The starting design is an antibody Fv set against the helices of a ferritin-like diiron domain-containing protein from Heliobacteriaceae. All structures and outcomes here come from computed predictions, and none from measurement.

Target sequence: MVRTKENILKALVYEQAAYYNYRKFAEEAKKEGLPEVVEVFQELAGQELEHKNKLLSQLKKLVPPDLTRGKRRLSVIPGPNNS

Starting design: VH: EVQLVQSGAEVKKPGSSVKVSCKASGGTSYVYKISWVRQAPGQGLEWMGGIYPLVGFTNYAQKFQGRVTITADESTSTAYMELSSLRSEDTAVYYCARRDIDTDDPVSWGQGTLVTVSS VL: NFMLTQPHSVSESPGKTVTISCTRSSGSIRFDNVYWYQQRPGSAPTTVIYRDTDRPSGVPDRFSGSIDSSSNSASLTISGLKTEDEADYYCQSHDNPNMYEVFGGGTKLTVL

This is the structural model for those sequences.
């Protein structure tokens, strides 16, 4: 379990980086007037976001937030401006 | 927004250890990194290492490998950095900084902790 | 492993524009987000740019970040300079394979 949580974390970091890179590549293709390439990079970014969300979901199942402390959330209480 | 409050200034003798704390309040991220960054007088920012508290994964800059230990206590939302075998060149302000992975919030910085190492 | 190189100091008059560069020594600057921090004397750093170009809430829009792939560099541009902008500025990026963080050497901005 310790190694698997670590591996999921590392993969999550890689997926996050890939997501932002594809978004950057889409913006560059847009500036160069390549709309079909823009669409490809936007689609790839969406797929990386899905990969990130799958990994995050699995990590949350393995390390649920603050459930060992009864009803208290993990040191964060969303305020009206928590965005 | 996340606020980071660090423990107070310390004066240490060479060869001893120091442990600095960093308590977080606010923030909604499940996955975040706490980094430790130091700044010697008149010098730039130097990364020492970090921890992802949710899973306990740590990594350290090669320069500090073997002398630094970074830990976290999720129940108190507090991270710790312990630096051992202190030398005069370890005199610096020590900062914690937090980067949230799943919410992409901007990096938040603690106020800094001055550690003075003198004989 | 890579380094981020910044000019040691820059100066410019109030109301003018200054650009601070941050050049990555190896690997492409494009692949890891760049952050910019402002540090006033005696104070902790604060974030003025994250994710290459984004401004945190409360940071004036006269602060902007950019990436230049051809020179493998990031830049912080401050327009409409004010005396309160006088500070040290650091860029930062990540060595993601090793999960290391890399800081530039810092740039002292003087407004005179």
């Amino acid at each position: 379990m310790v190694r698997t949580k670590e591996n999921i974390l590392k993969a999550l970091v890689y997926e996050q980086a890939a997501y932002y890179n594809y978004r950057k590549f889409a913006e560059e293709a847009k500036k160069e007037g390549l709309p079909e390439v823009v669409e490809v990079f936007q689609e790839l970014a969406g797929q990386e976001l899905e990969h990130k969300n799958k990994l995050l979901s699995q990590l949350k199942k393995l390390v649920p937030p603050d459930l060992t402390r009864g009803k208290r959330r993990l040191s964060v209480i969303p305020g009206p401006n928590n965005s | 927004e996340v606020q980071l409050v660090q423990s107070g200034a310390e004066v240490k003798k060479p060869g001893s250890s120091v442990k600095v704390s960093c308590k977080a309040s606010g923030g909604t991220s499940y996955v975040y990194k706490i980094s430790w960054v130091r700044q010697a007088p008149g010098q730039g920012l130097e990364w020492m290492g970090g921890i992802y508290p949710l899973v306990g994964f740590t990594n350290y800059a090669q320069k500090f490998q073997g002398r630094v230990t970074i830990t976290a206590d999720e129940s108190t939302s507090t991270a710790y950095m312990e630096l051992s075998s202190l030398r005069s060149e370890d005199t610096a302000v020590y900062y914690c900084a937090r980067r949230d992975i799943d919410t992409d919030d901007p990096v938040s910085w603690g106020q800094g902790t001055l550690v003075t190492v003198s004989s | 492993n890579f380094m981020l190189t910044q000019p040691h100091s820059v100066s410019e008059s109030p109301g003018k524009t200054v650009t601070i560069s941050c050049t990555r020594s190896s690997g492409s600057i494009r692949f890891d987000n760049v952050y910019w921090y402002q540090q006033r004397p005696g104070s902790a750093p604060t974030t003025v740019i994250y994710r290459d170009t984004d401004r945190p809430s409360g940071v004036p829009d006269r602060f902007s970040g950019s990436i230049d792939s051809s020179s493998n560099s990031a830049s912080l541009t401050i327009s409409g300079l004010k005396t309160e902008d006088e500070a040290d500025y650091y860029c930062q990026s990540h060595d993601n394979p090793n999960m290391y963080e890399v800081f530039g050497g810092g740039t002292k901005l003087t407004v005179l």

Numbering runs sequentially along each chain, not by an antibody scheme, and binder residues are labelled heavy or light. In CDR-H2, heavy Tyr52, Val55 and Phe57 gather around target Leu9, while heavy Tyr30 and Leu54 cover the target stretch from Leu59 to Pro65. Heavy Asp104 and light Arg51 meet at target Tyr20. CDR-L1 lies along target Asn21, Lys24, Phe25 and Glu28, and light Asp52 forms a salt bridge with target Lys24.

## Variant 1: heavy 28 and light 30

Heavy Thr28→Tyr is paired with light Arg30→Ile. The threonine has no lasting contact, while the arginine rests on target Phe25, forms a salt bridge with Glu28 and makes a backbone hydrogen bond to Lys24. The pair is predicted to be neutral, so the start remains the incumbent, the design to beat. In a shifted pose, the tyrosine only grazes target Arg73 and Ser75, and the isoleucine keeps everything but the salt bridge. That bridge may be dispensable, though the two substitutions could offset each other.

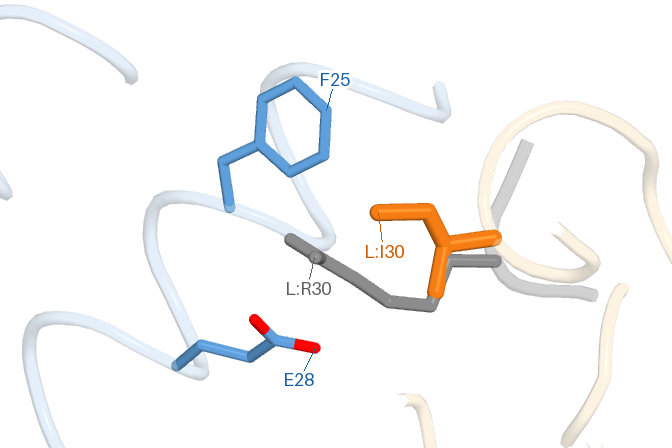
Light Arg30→Ile beside target Phe25 and Glu28, with the old side chain gray, the new one orange and target residues blue. Each close-up shows one of several predicted models, with close polar atoms joined by dashes; a bond that most other predictions lack is treated as absent in the text.

## Variant 2: heavy 30

Heavy Tyr30→Phe removes the hydroxyl from a CDR-H1 ring lying against target Lys60 and Pro65. This variant is expected to be a stronger binder and becomes the incumbent. The pose moves, bringing the ring against target Leu59, Lys60, Val63 and Thr68, while light Met99 leaves target Val13. Fuller coverage of a nonpolar patch probably supplies the gain.

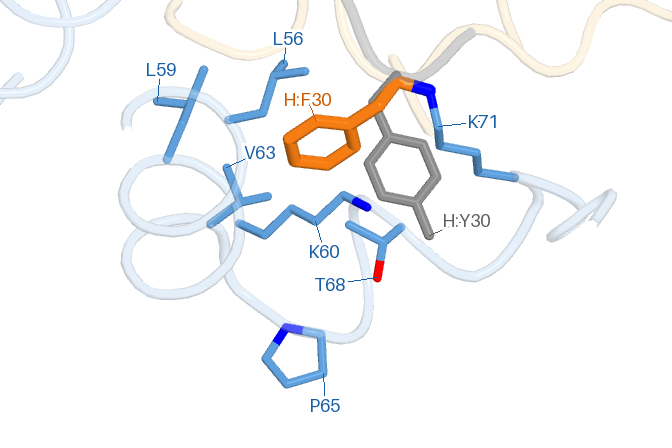
Heavy Tyr30→Phe among target Leu59, Lys60, Val63, Pro65 and Thr68.

## Variant 3: light 51

Light Arg51→Phe replaces the CDR-L2 residue that packs against target Tyr20 and hydrogen-bonds to it. The substitution is predicted to be strongly deleterious and is dropped. No reliable pose emerges, so new contacts cannot be read. The site plausibly needs arginine's reach and hydrogen-bond donors, which phenylalanine lacks.

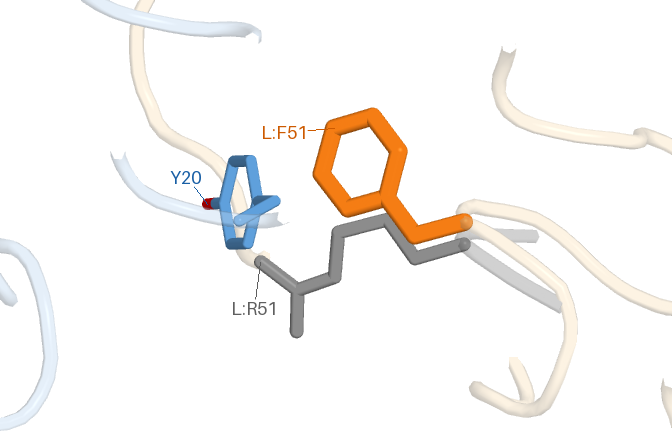
Light Arg51→Phe near target Tyr20, with the variant laid onto the incumbent's pose.

## Variant 4: heavy 54

Heavy Leu54→Val shortens a CDR-H2 side chain that touches target Leu59 and Val63. It is predicted to be beneficial and is carried forward. Valine keeps only target Val63. Light Met99 regains target Val13, while heavy Phe30 and Glu74 lose target Thr68 and Leu67, respectively. The contacts do not clearly explain the gain, but a smaller residue may let the rest of the interface settle.

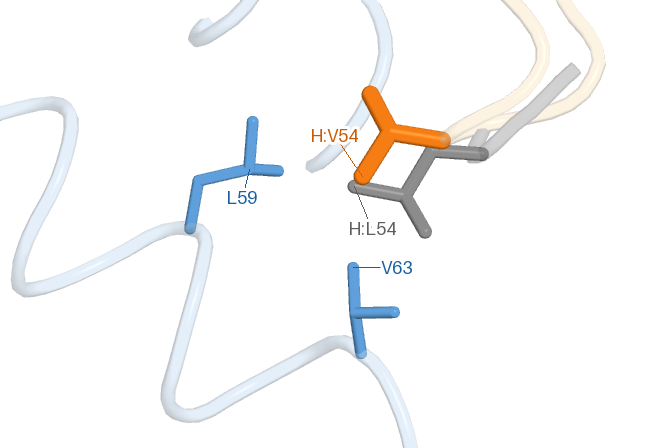
Heavy Leu54→Val beside target Leu59 and Val63.

## Variant 5: heavy 30

Heavy Phe30→Ile exchanges the ring on target Leu59, Lys60 and Val63 for a branched aliphatic group. The expected result is a weaker binder, so phenylalanine stays. The complex rearranges, isoleucine meets target Lys60 and Arg69, and light Met99 loses target Lys10. Isoleucine seems unable to span the nonpolar patch as a broad ring does.

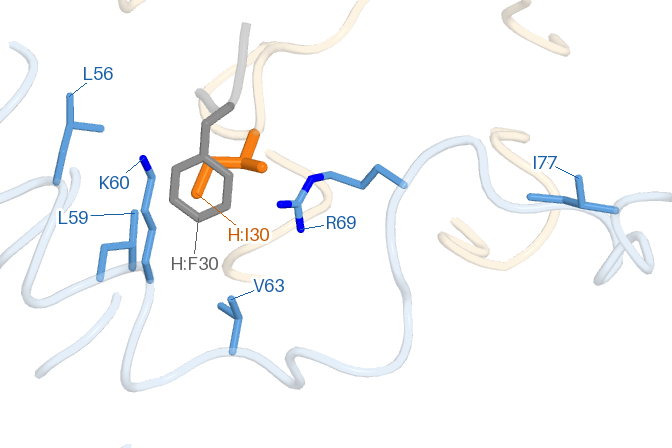
Heavy Phe30→Ile with target Leu59, Lys60, Val63 and Arg69.

## Variant 6: light 97

In CDR-L3, light Pro97→Leu alters a residue that just brushes target Tyr14. The change is predicted to be neutral, and the incumbent stands. Leucine packs against that tyrosine, and light Asn96 settles onto target Val13. Added contact need not improve a design: here it may be balanced by losing proline's restraint on the loop.

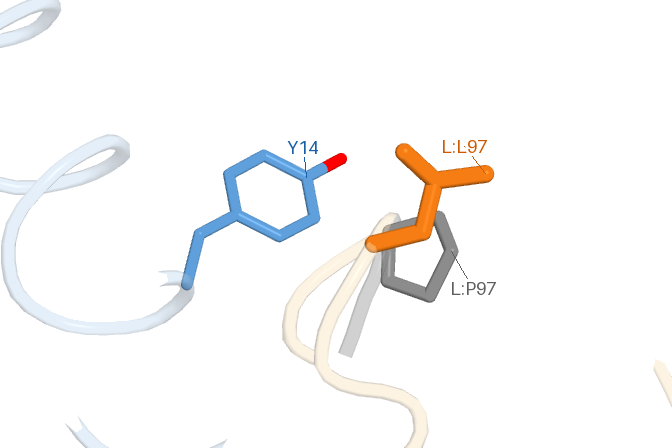
Light Pro97→Leu next to target Tyr14.

## Variant 7: heavy 30 and 54

This variant combines heavy Phe30→Leu with heavy Val54→Leu. The ring contacts target Leu59, Lys60 and Val63, and the valine shares Val63. Together the substitutions are predicted to be deleterious, and neither is kept. With the pose displaced, heavy Leu30 touches target Lys60 and Thr68, while heavy Leu54 covers target Leu59 and Val63. Either could be responsible, since earlier variants favor both a ring at heavy 30 and valine at heavy 54.

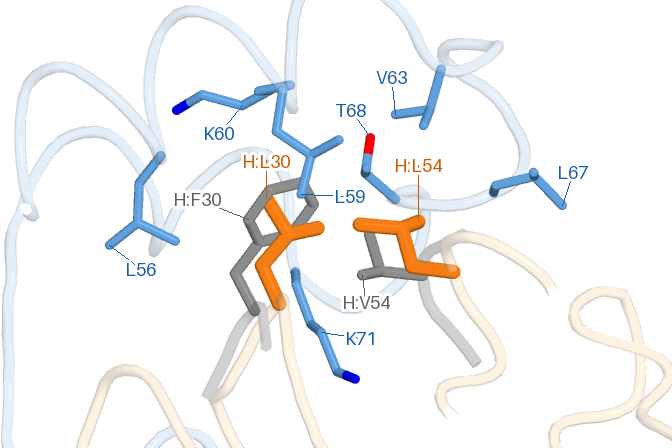
Heavy Phe30→Leu and Val54→Leu around target Leu59, Lys60, Val63 and Thr68.

## Variant 8: light 96

Light Asn96→Ser trims a CDR-L3 residue in only glancing contact with target Val13, Tyr14 and Ala17. The variant is expected to be a much weaker binder and is set aside. It cannot be placed on the target with confidence. Such faint contacts do not explain so large a loss, so the asparagine may instead help hold its loop in shape.

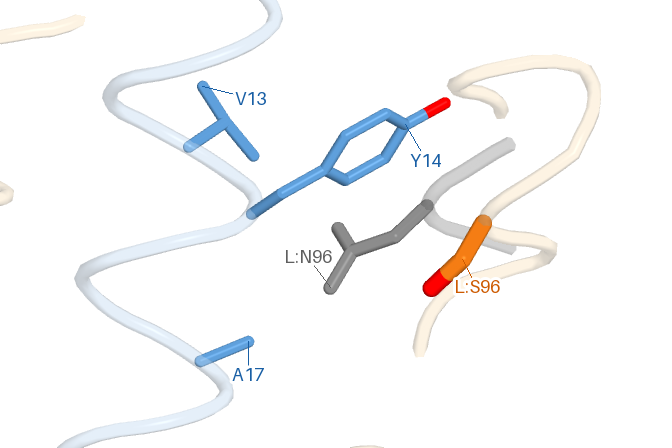
Light Asn96→Ser near target Val13, Tyr14 and Ala17, with the variant overlaid on the incumbent's pose.

## Variant 9: heavy 54

Heavy Val54→Trp puts the largest side chain where valine meets target Val63. This is predicted to be deleterious, and valine remains. The binder shifts, leaving tryptophan skimming target Lys5 and Leu67. Light Phe31 gains target Asn21, but light Met99 loses target Val13. With valine ahead of both leucine and tryptophan, space here is probably limited.

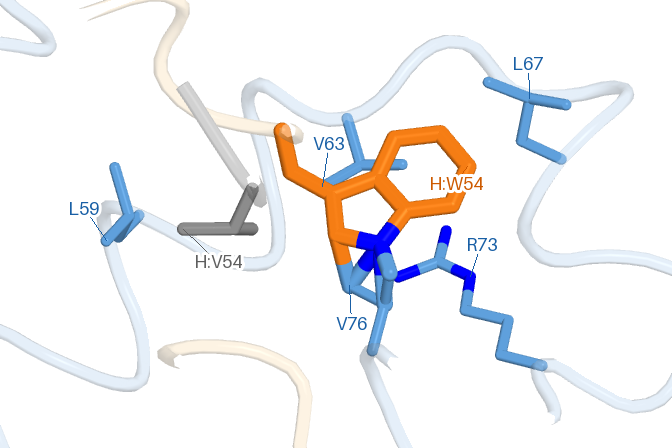
Heavy Val54→Trp with target Leu59, Val63 and Leu67.

## Variant 10: heavy 30 and light 97

Heavy Phe30→Ile now accompanies light Pro97→Asn, replacing the ring on target Leu59, Lys60 and Val63 and the proline bordering target Tyr14. A far weaker binder is expected, and the incumbent holds. In the new pose, isoleucine sits on target Val13 and asparagine makes a backbone hydrogen bond to target Lys5. Heavy Val54, heavy Val55 and light Met99 all lose contacts. Removing the ring likely frees an anchor, and losing the proline may compound the damage, since isoleucine alone costs less.

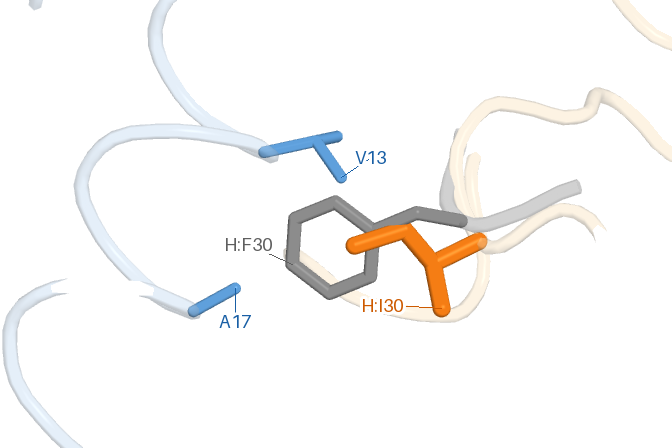
Heavy Phe30→Ile near target Val13 and Ala17, with the old binder laid onto the new pose.

## Variant 11: heavy 30 and 102

Heavy Phe30→Tyr adds a hydroxyl to the ring on target Leu59, Lys60 and Val63, and heavy Asp102→Glu lengthens a CDR-H3 residue with a backbone hydrogen bond to target Lys52. The pair is predicted to be beneficial, and both enter the incumbent.

As the pose adjusts, tyrosine packs against target Leu56, Leu59, Lys60 and Pro65 and hydrogen-bonds to the backbone of Leu59 and Val63. Glutamate keeps the backbone bond and reaches target Leu56. Heavy Val54 moves from target Val63 to Leu59, which heavy Val55 releases. A helix end exposes backbone groups that can suit a hydroxyl. However, phenylalanine outranks tyrosine in variant 2, so the gain may come from glutamate or from tyrosine's changed surroundings.

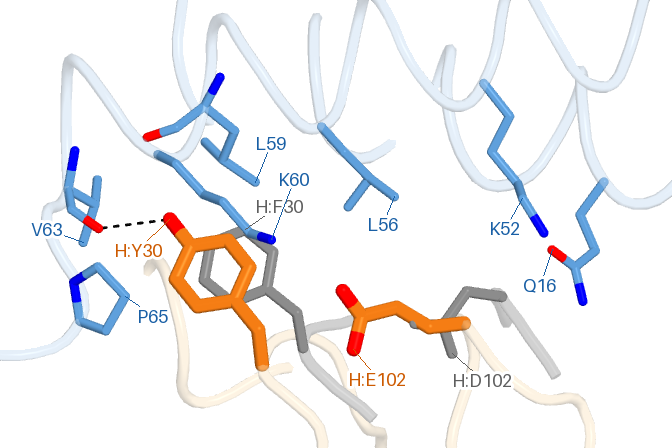
Heavy Phe30→Tyr and Asp102→Glu with target Lys52, Leu56, Leu59, Lys60, Val63 and Pro65.

## Variant 12: light 30 and 97

Light Arg30→Gly comes with light Pro97→Thr. Arginine pairs with target Glu28 and has a backbone hydrogen bond to Lys24, while proline now has one to target Tyr14. The combination is predicted to be deleterious and is discarded. Glycine retains only the backbone bond, and threonine finds no stable partner. The pose shifts, and heavy Tyr30 loses its bonds to target Leu59 and Val63. New contacts, including a salt bridge from heavy Glu102 to target Lys60, apparently fail to compensate. Both substitutions could loosen their loops.

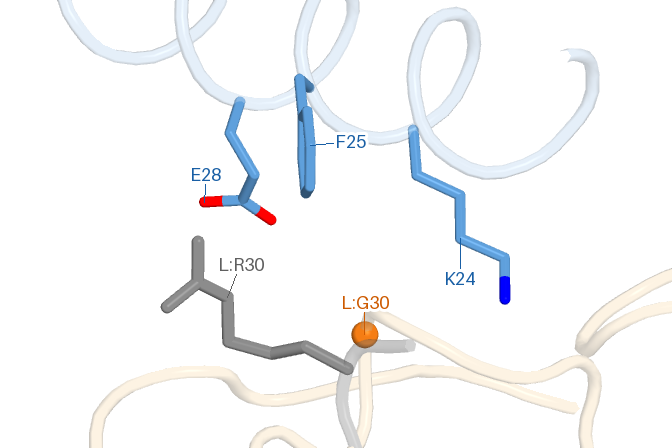
Light Arg30→Gly beside target Lys24, Phe25 and Glu28.

## Variant 13: heavy 104

Heavy Asp104→Met removes a CDR-H3 charge resting against target Tyr20. The prediction is neutral, so aspartate stays. Methionine touches target Gln16 as well as Tyr20, and heavy Val31 picks up target Leu12. Packing against the tyrosine may matter more here than charge.

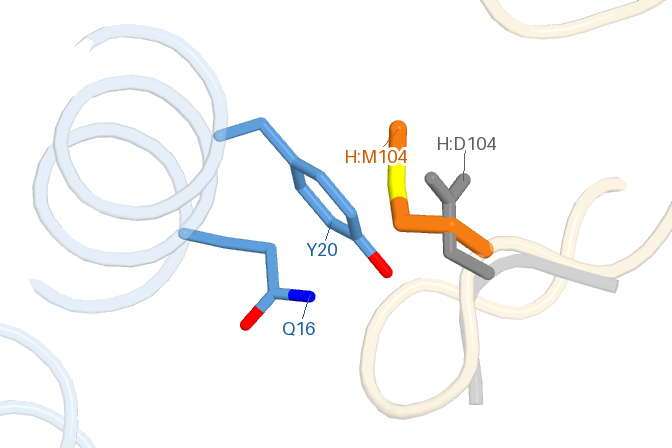
Heavy Asp104→Met with target Gln16 and Tyr20.

## Variant 14: light 99

Light Met99→Leu changes a CDR-L3 residue spanning target Lys10 and Val13. Binding is expected to be about the same, and the incumbent is unchanged. The shorter leucine holds only target Val13, suggesting that the lysine contact contributes little.

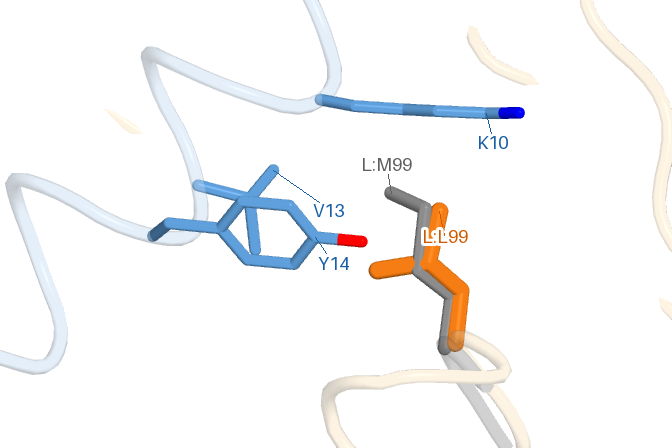
Light Met99→Leu near target Lys10, Val13 and Tyr14.

## Variant 15: heavy 33 and light 30

Heavy Lys33→Leu alters a CDR-H1 residue with no persistent target contact, and light Arg30→Leu replaces the residue bonded to target Lys24 and Glu28. This variant is expected to be a stronger binder and takes over as incumbent.

Heavy Leu33 likewise finds no steady partner. Light Leu30 gives up the salt bridge but keeps the backbone bond and nestles against target Lys24, Phe25 and Glu28. Light Asp32 gains backbone hydrogen bonds to target Asn21 and Lys24, and light Ser69, in the framework, hydrogen-bonds to target Glu28. Leucine plausibly suits the surface formed by a ring and the carbon stems of two charged residues, although an indirect contribution from heavy Leu33 cannot be excluded.

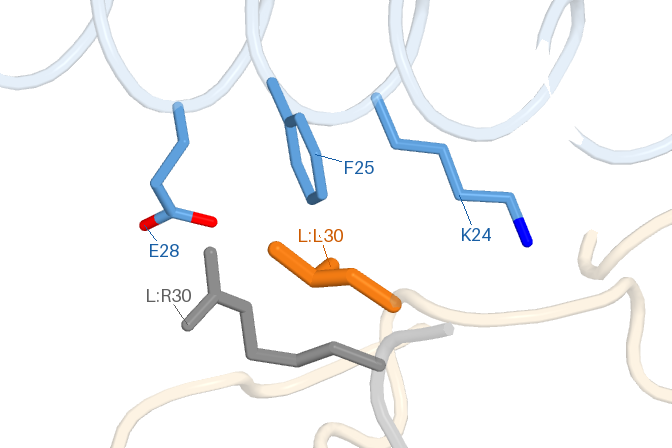
Light Arg30→Leu against target Lys24, Phe25 and Glu28.

## Variant 16: light 30

Light Leu30→Phe enlarges the side chain lying on target Lys24, Phe25 and Glu28. It is predicted to be deleterious, so leucine is retained. The ring has the same partners, but light Asp32 loses both backbone bonds, and heavy Tyr30 loses one to the backbone of target Lys60. The extra bulk probably holds CDR-L1 slightly away from the helix.

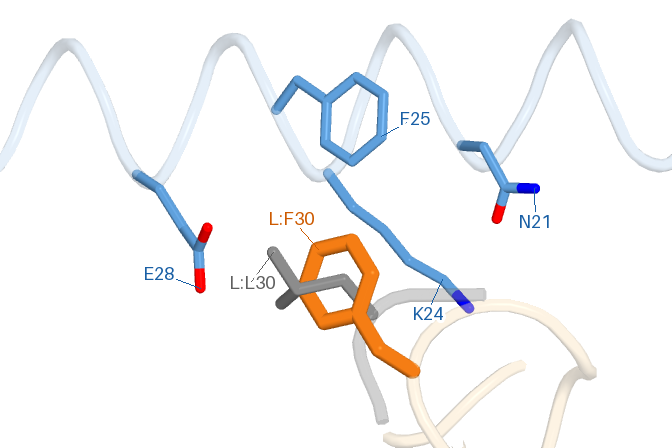
Light Leu30→Phe with target Asn21, Lys24, Phe25 and Glu28.

## The final design and what the target favors

Variant 15 ranks highest and is expected to be a much stronger binder than the start, with a confidently modelled interface. It carries heavy Lys33→Leu, Leu54→Val and Asp102→Glu, plus light Arg30→Leu. Heavy 30 ends as the tyrosine it starts with.

Final design: VH: EVQLVQSGAEVKKPGSSVKVSCKASGGTSYVYLISWVRQAPGQGLEWMGGIYPVVGFTNYAQKFQGRVTITADESTSTAYMELSSLRSEDTAVYYCARRDIETDDPVSWGQGTLVTVSS VL: NFMLTQPHSVSESPGKTVTISCTRSSGSILFDNVYWYQQRPGSAPTTVIYRDTDRPSGVPDRFSGSIDSSSNSASLTISGLKTEDEADYYCQSHDNPNMYEVFGGGTKLTVL

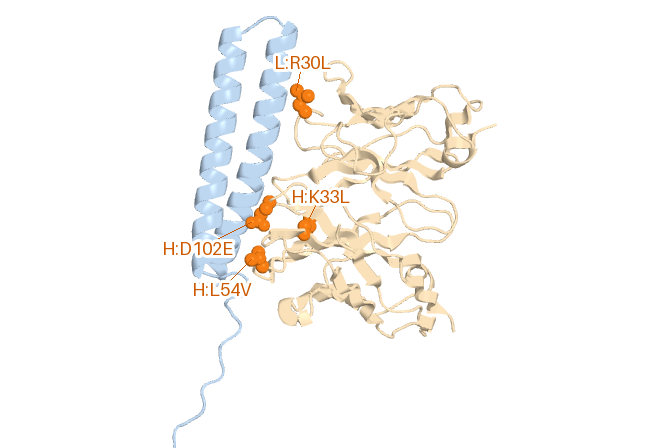
The final complex, with the target pale blue, the binder pale orange and side chains that differ from the start as orange spheres.

The predictions favor an aromatic ring at heavy 30 against target Leu59 and Lys60, with tyrosine doing well alongside heavy Glu102. They prefer compact valine at heavy 54, while heavy Tyr52, Val55 and Phe57, never varied here, cover target Leu9. At light 30 they favor leucine, at least together with heavy Leu33, amid polar contacts from light Asp32, Asn33 and Asp52 to target Lys24.

Light Arg51 and Asn96 look best left alone, though each has only one tested replacement. Heavy 104 tolerates methionine, and light 97 and 99 tolerate leucine, without predicted gain. The predictions argue against isoleucine or leucine at heavy 30, added bulk at heavy 54, and phenylalanine or possibly glycine at light 30.